Side-chain changes in a nanobody against a Gordonia transporter

One glutamate stands out at this site on a transporter from Gordonia: it sits in a loop, and three arginines and a serine of the starting binder gather around it. The binder is a nanobody (VHH) of 124 residues.

Target sequence: MKLSIRNQLAGEVVSVTLGAVNATIKVRLDGGDQIVTSSITKEAAEELGLAEGSRVFALVKASEVSIGVPD

Starting nanobody: QVQLQESGGGLVQAGGSLRLSCTTSGRTSGINLESWFRQAPGEEREFVGAIVVRSGRTYYADSVKGRFTISRDNAKNTFYLQMNSLKTEDTAVYYCAAKSGNTISFRARRFDYWGQGTQVTVSS

Predicted structure:
């Protein structure tokens, strides 16, 4: 599959929490301990077979990445 | 407070089929994931497959996909492992397991309740 999404961050799922209509997926990015949180439909998480330990990419469009400068 | 009991293990020839059952009892209302694991002598316990209790969604290890099927009978509080096209490398003690909560994991340490195990031996 080819994607237009510029940021494709490799990582490992550290938790999948099923809510009523959504699933919260926390992914530890390769190379360190940074965690990215995703919220997708419960059906999508189940169809993708996501569980703790799953190897994934966190996908973020360039326009959705904001830059902050610490004080 | 939750008890699991496996049944249905035995000796079967390669290419054959076998169905394992796991009956759950006790305070089962919090159980969200029911699973099968297996362990060959000298090996670590290996995830085989799982079923989400409420949705019926199933998951399988790559080594058993297409050959094994998990199902659940809600009225009997029993879930099953149908094993088809068995191979000698499927020989192991099979355990049923269950976990509470709302998270999805295939790591054995996340499962709160375990059966005693049932031997499956596949001969050539």
């Amino acid at each position: 599959m080819k994607l237009s999404i510029r940021n494709q961050l490799a990582g490992e799922v550290v938790s999948v929490t099923l809510g009523a209509v959504n699933a919260t997926i926390k992914v530890r990015l390769d190379g360190g301990d940074q965690i990215v949180t995703s919220s997708i439909t419960k059906e999508a998480a189940e169809e993708l077979g996501l569980a703790e330990g799953s190897r994934v990419f966190a996908l973020v469009k360039a326009s959705e990445v904001s830059i902050g400068v610490p004080d | 407070q939750v008890q699991l009991q496996e049944s249905g293990g035995g000796l079967v020839q390669a290419g054959g089929s076998l169905r394992l059952s796991c009956t759950t009892s006790g305070r089962t209302s919090g159980i969200n994931l029911e699973s099968w694991f297996r362990q060959a002598p000298g090996e670590e316990r290996e995830f085989v497959g799982a079923i989400v209790v409420r949705s019926g969604r199933t998951y399988y290890a790559d080594s058993v996909k297409g050959r094994f099927t998990i199902s659940r009978d809600n009225a009997k509080n029993t879930f099953y492992l149908q094993m088809n096209s068995l191979k000698t490398e499927d020989t192991a003690v099979y355990y049923c397991a269950a976990k509470s909560g709302n998270t999805i994991s295939f790591r054995a340490r996340r499962f709160d309740y375990w059966g005693q195990g049932t031997q499956v031996t596949v001969s050539s």

Residues are numbered sequentially along each chain, not by an antibody scheme. All structures and outcomes here are computed, and none has been measured.

That glutamate is target Glu52. The nanobody's CDR3 covers it and neighbouring Ala51, along with Val16 and Leu18 on a target strand. CDR2 lies against the target's helical Glu46 and Glu47 and the loop residue Gly49. Each candidate makes one change to the baseline, meaning the best nanobody so far.

1. The change p.Arg107Tyr replaces a CDR3 arginine that forms salt bridges with target Glu12 and Glu52 and rests against the latter. With it in place, the target is predicted to be engaged better than by the baseline. Tyr107 lies against target Glu52 and Gly53, while binder Arg57 stops packing against target Glu47. The broad ring seems to repay the loss of both salt bridges. This candidate becomes the baseline.

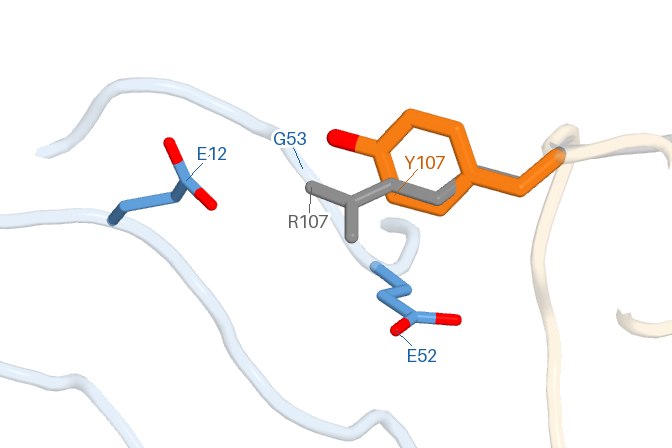
The site of p.Arg107Tyr, with the old side chain in gray, the new one in orange, and target Glu12, Glu52 and Gly53 in blue. Dashes in these pictures mark polar contacts in a single prediction; the text counts only contacts that most of the models share.

2. In p.Thr103Leu, leucine replaces a CDR3 threonine that only grazes target Val16 and Thr17. If the binder acquires this change, the complex is expected to be far less stable. No reliable bound arrangement emerges, so the new contacts are unknown. There may be little room for a longer side chain beside the target strand. Thr103 stays.

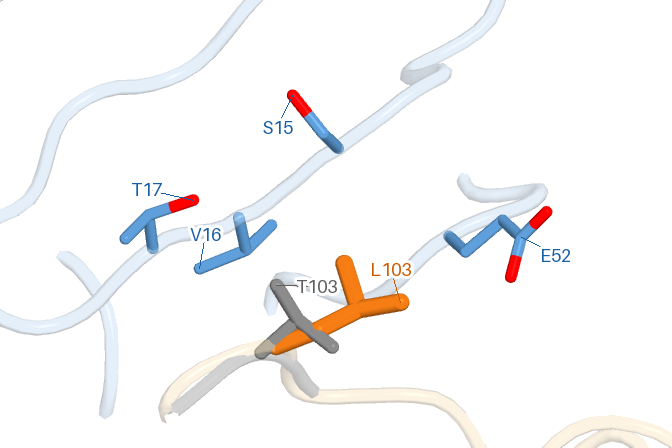
The change p.Thr103Leu beside target Ser15, Val16, Thr17 and Glu52.

3. The change p.Thr103Ser keeps the hydroxyl but removes the methyl group of the same threonine, at the edge of target Val16 and Thr17. The predicted interface is likely worse than the baseline's. Serine brushes the same residues, so the contacts do not explain the loss. Threonine's branching may help keep this stretch of CDR3 extended, and it is retained.

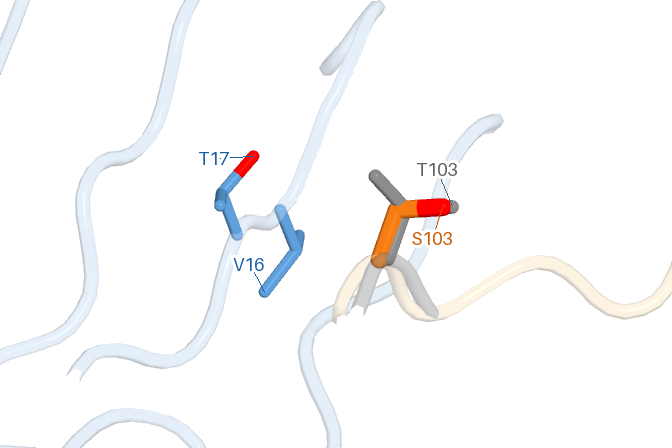
The change p.Thr103Ser with target Val16 and Thr17.

4. The change p.Ile104Lys alters a CDR3 residue that nestles against target Val16, Leu18 and Ala51 and makes backbone-to-backbone hydrogen bonds with Val16 and Glu52. Modelling suggests much poorer binding. The variant cannot be placed on the target with confidence. A charged amine would probably shed water in this nonpolar patch without finding a partner. The baseline stands.

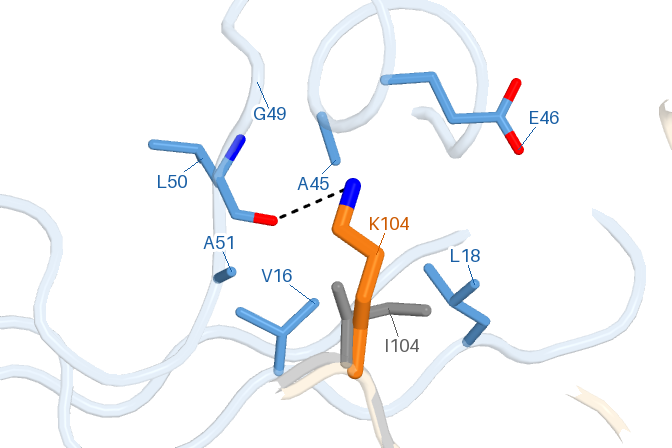
The change p.Ile104Lys among target residues including Val16, Leu18, Leu50 and Ala51.

5. In p.Thr103Phe, an aromatic ring replaces the threonine that skims target Val16 and Thr17. With this change, predicted engagement of the target is far worse than the baseline's, and no dependable pose results. As with leucine, bulk or the missing hydroxyl may be responsible. Thr103 is kept, a reminder that light contact need not mean freedom to vary.

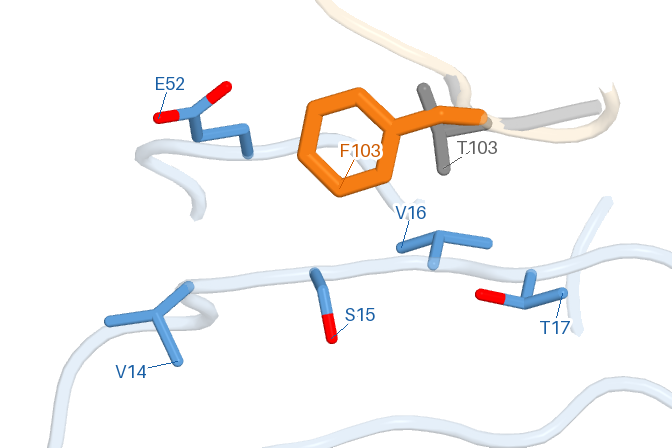
The change p.Thr103Phe alongside target Val14 to Thr17 and Glu52.

6. The change p.Arg110His replaces a CDR3 arginine that is salt-bridged to target Glu52. Should the binder take it on, the complex is predicted to be much less stable. Its geometry is uncertain, but histidine is shorter and mostly neutral at physiological pH, so it probably cannot maintain the ion pair. Arg110 remains.

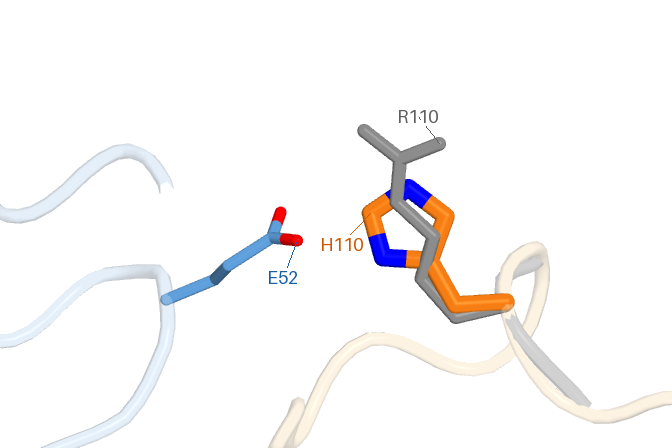
The change p.Arg110His with target Glu52.

7. The change p.Ser105Phe acts on the CDR3 serine that sits against target Glu52 and hydrogen-bonds to it. The computed interface is likely far worse than the baseline's, with no trustworthy placement of the binder. Phenylalanine has no hydroxyl to offer the carboxylate, and its ring may crowd the target loop. The change is dropped.

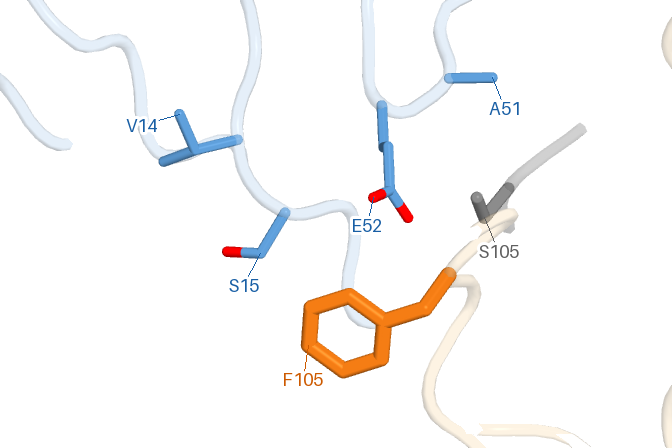
The change p.Ser105Phe near target Val14, Ser15, Ala51 and Glu52.

8. In p.Tyr107Ile, a branched aliphatic side chain replaces the ring lying on target Glu52 and Gly53. The calculation suggests poorer binding. The pose is too uncertain to read contacts from, but hydrophobicity alone seems insufficient here; tyrosine's flat face, reach or hydroxyl may matter. Tyr107 stays.

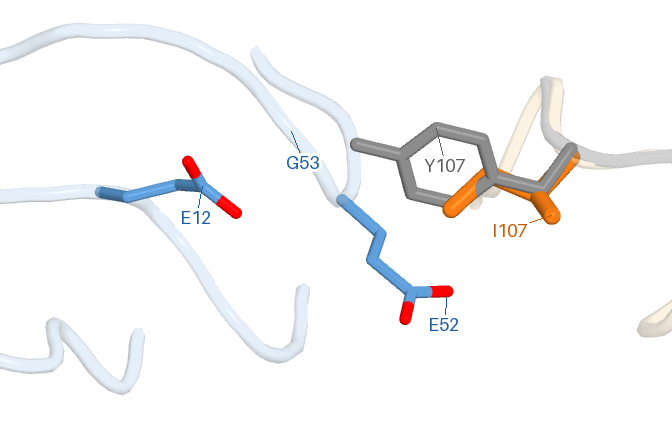
The change p.Tyr107Ile with target Glu12, Glu52 and Gly53.

9. The change p.Asn102Phe replaces a CDR3 asparagine whose backbone hydrogen-bonds to that of target Leu18. With phenylalanine in place, the target is expected to be engaged far worse than by the baseline. No convincing complex is obtained. A backbone bond can still depend on the side chain, and the small polar amide may support a loop shape that the ring disturbs. Asn102 is retained.

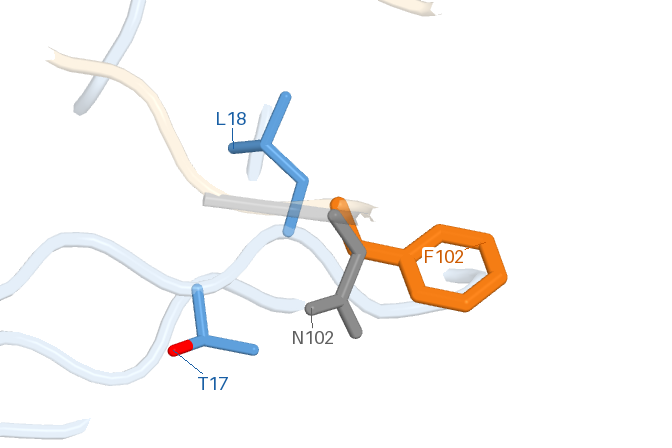
The change p.Asn102Phe next to target Thr17 and Leu18.

10. The change p.Ile104Met puts a longer, unbranched side chain where isoleucine meets target Val16, Leu18 and Ala51. Assuming the binder acquires it, the complex is predicted to be far more stable. Met104 touches the same residues and keeps the backbone bonds to target Val16 and Glu52. In CDR2, Arg57 regains its packing against target Glu47, and Tyr59 gains a hydrogen bond to the backbone of target Glu46. Flexible, uncharged methionine may fit the patch more closely and let CDR2 settle too. This becomes the baseline, with Tyr107 carried along.

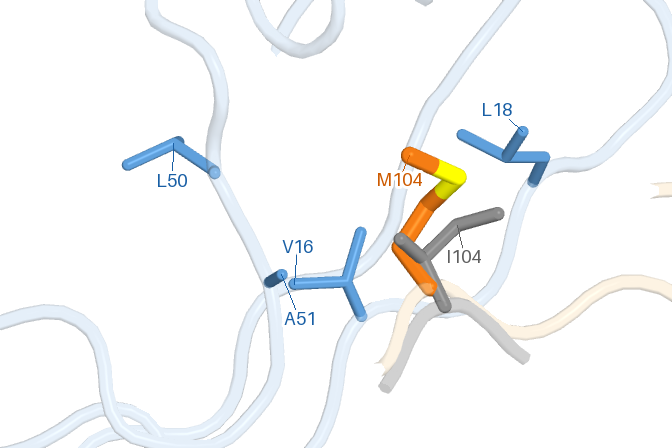
The change p.Ile104Met with target Val16, Leu18, Leu50 and Ala51.

11. In p.Ser105Tyr, the serine bonded to target Glu52 gives way to a residue that carries its hydroxyl on a ring. The modelled interface is likely far worse than the baseline's, and the binder's position is unresolved. The hydroxyl probably lies too far out to reproduce serine's bond, and the ring needs extra space. Ser105 stays.

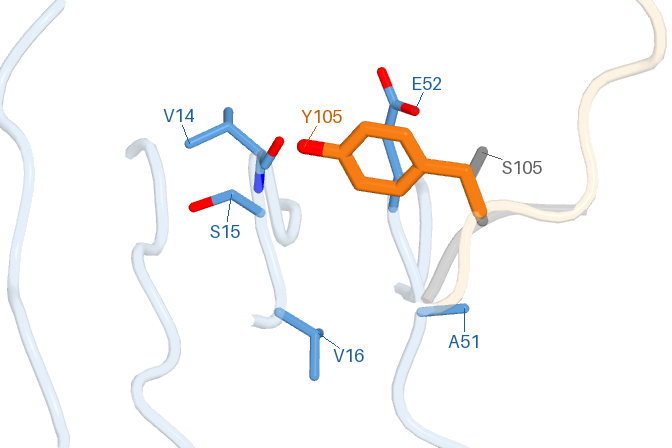
The change p.Ser105Tyr laid onto the baseline's pose, with target Val14, Ser15, Val16, Ala51 and Glu52.

12. The change p.Phe106Ile removes a CDR3 ring that rests on target Ala51. Modelling suggests much poorer binding. Ile106 instead touches target Gly53 and makes a backbone-to-backbone bond with Glu52. Binder Tyr107 gains a hydrogen bond to target Glu12, while binder Tyr59 picks up target Ala51 and loses its bond to the Glu46 backbone. The interface appears to rearrange around the missing ring, and the new contacts do not make up for it. Phe106 is kept.

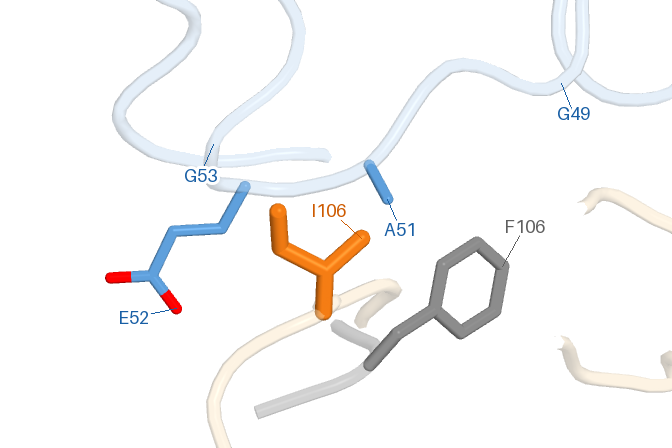
The change p.Phe106Ile with target Gly49, Ala51, Glu52 and Gly53.

13. The change p.Ser105Asp places a carboxylate where serine hydrogen-bonds to target Glu52. With it in place, predicted engagement is far worse than the baseline's. There is no reliable structure to inspect, but ionised aspartate cannot donate that bond and would probably repel the glutamate. The baseline is unchanged.

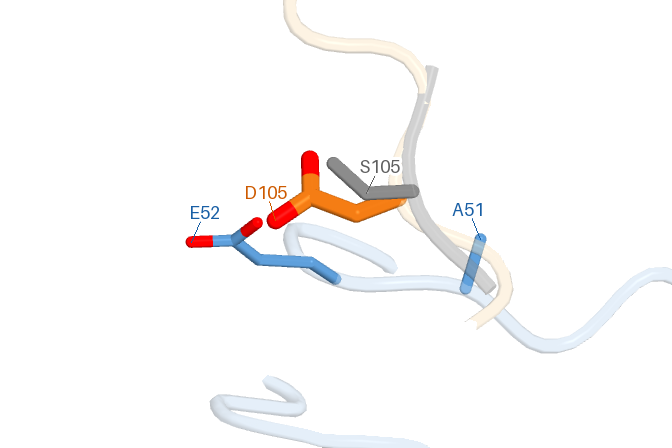
The change p.Ser105Asp superimposed on the baseline's pose, with target Ala51 and Glu52.

14. In p.Met104Val, a short branched residue replaces the methionine against target Val16, Leu18 and Ala51. If the binder takes this change, the complex is expected to be less stable. Valine keeps those partners and the backbone bonds, but binder Tyr59 loses its bond to the backbone of target Glu46. That bond is also absent with isoleucine, which hints that methionine's reach affects how the whole nanobody sits. Met104 remains.

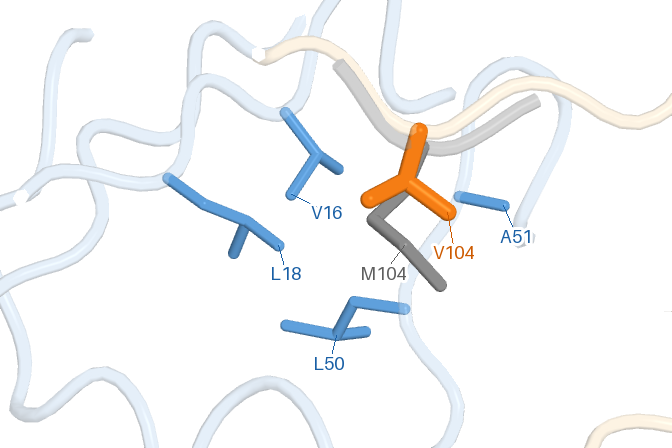
The change p.Met104Val beside target Val16, Leu18, Leu50 and Ala51.

15. The change p.Ser105Arg brings a long, positive side chain to the position where serine bonds to target Glu52. The predicted interface is likely far worse than the baseline's, and no clear binding mode appears. Opposite charge is apparently no substitute for fit. Since aromatic, acidic and basic replacements all fare badly, the position probably needs a very small hydrogen-bond donor. Ser105 is retained.

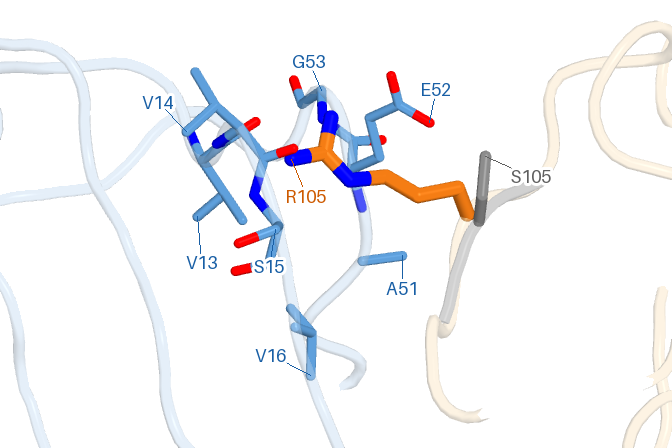
The change p.Ser105Arg laid onto the baseline's pose, with target Val13 to Val16 and Ala51 to Gly53.

16. The change p.Val52Ile adds one carbon to a valine in the binder's CDR2 that only just reaches target Glu46. The calculation suggests better binding. Binder Ile52 now packs against that glutamate, plausibly closing a small gap; even a charged residue offers nonpolar surface along its stem. Ile52 joins Met104 and Tyr107 in the baseline.

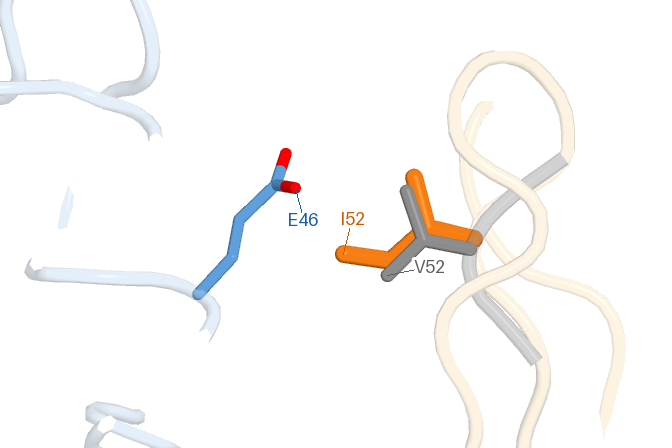
The change p.Val52Ile with target Glu46.

17. In p.Ser55Leu, leucine replaces a CDR2 serine that hydrogen-bonds to target Glu46 in the baseline. With this change, the target is predicted to be engaged far worse. Leu55 makes only glancing contact with the glutamate, so a polar bond seems to be surrendered for almost no packing. Ser55 stays.

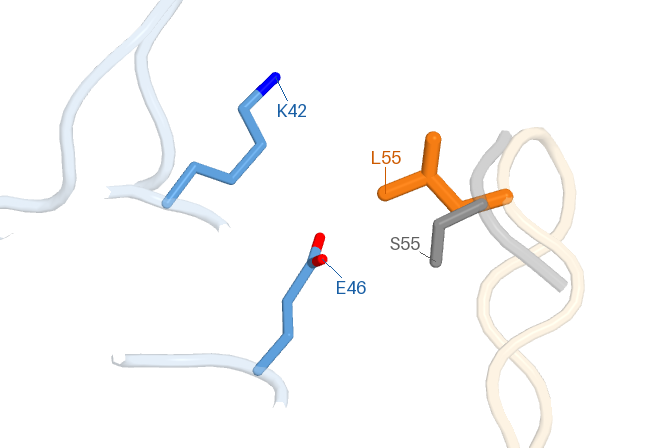
The change p.Ser55Leu near target Lys42 and Glu46.

18. The change p.Ile52Lys puts a positive charge where the binder's isoleucine leans on target Glu46. Assuming the binder acquires it, the modelled complex is much less stable. Lys52 forms a salt bridge with that glutamate, but binder Ser55 and Tyr59 both lose their hydrogen bonds to it. An ion pair is probably poor compensation for the packing and bonds it displaces. Ile52 is kept.

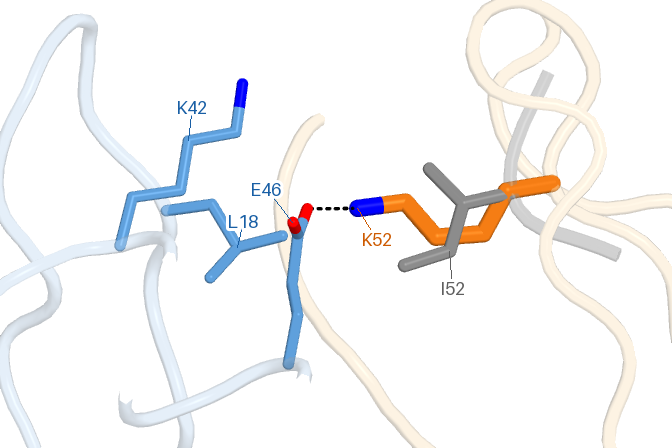
The change p.Ile52Lys with target Leu18, Lys42 and Glu46.

19. The change p.Phe106Tyr adds a hydroxyl to the ring resting on target Ala51. The computed interface is likely worse than the baseline's. Tyr106 still rests on that alanine, so the contacts offer no explanation; the hydroxyl may lose water without gaining a partner. Phe106 remains.

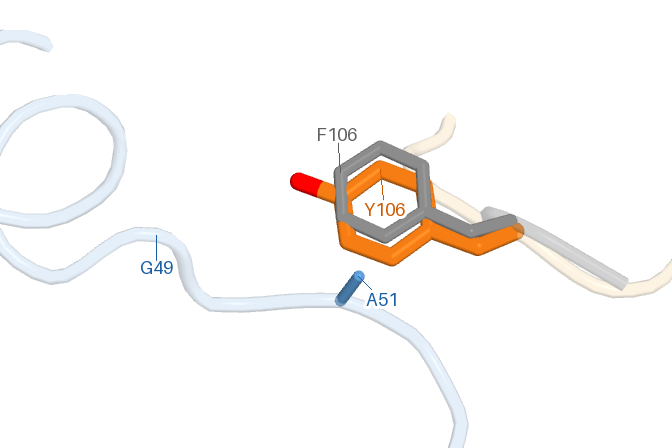
The change p.Phe106Tyr beside target Gly49 and Ala51.

The best design overall is candidate 16, p.Val52Ile + p.Ile104Met + p.Arg107Tyr. Its interface is modelled with confidence, and it is predicted to bind far better than the starting nanobody.

Final nanobody: QVQLQESGGGLVQAGGSLRLSCTTSGRTSGINLESWFRQAPGEEREFVGAIIVRSGRTYYADSVKGRFTISRDNAKNTFYLQMNSLKTEDTAVYYCAAKSGNTMSFYARRFDYWGQGTQVTVSS

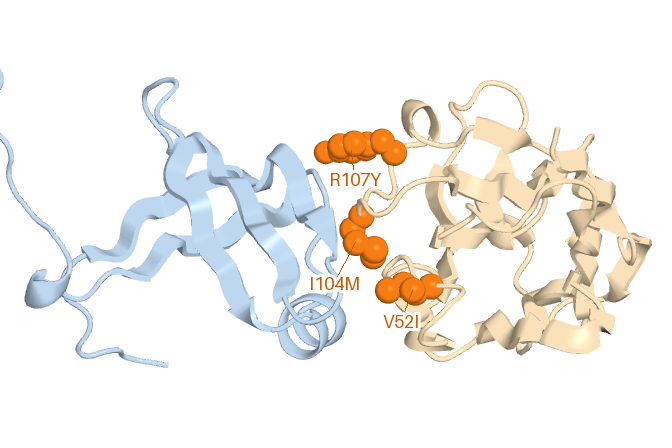
The whole final complex, with the target in pale blue, the binder in pale orange, and the side chains that differ from the start as orange spheres.

Around target Glu52, the predictions favour a mix of small polar, charged and aromatic binder residues. Ser105 supplies a hydrogen bond, and Arg109 and Arg110 supply salt bridges, though only the latter arginine is varied here. On either side they favour rings: phenylalanine at binder position 106 against target Ala51, and tyrosine at 107 across target Glu52 and Gly53.

Along the target strand, they favour a long, flexible, nonpolar side chain at binder position 104 to cover target Val16, Leu18 and nearby Ala51, with methionine the best of those tried. Binder Asn102 and Thr103 are best preserved beside it. At the target helix, they favour surrounding Glu46 with packing from binder Ile52 and Arg57 and hydrogen bonds from binder Ser55 and Tyr59.

In the binder, the predictions argue against bulk at 55, 102, 103 or 105, charge at 52, 104 or 105, and shortening the side chain at 103, 104 or 110. They also disfavour removing either ring at 106 and 107, or adding a hydroxyl at 106. Acidic as this site is, they favour a side chain that fits over one that merely adds positive charge.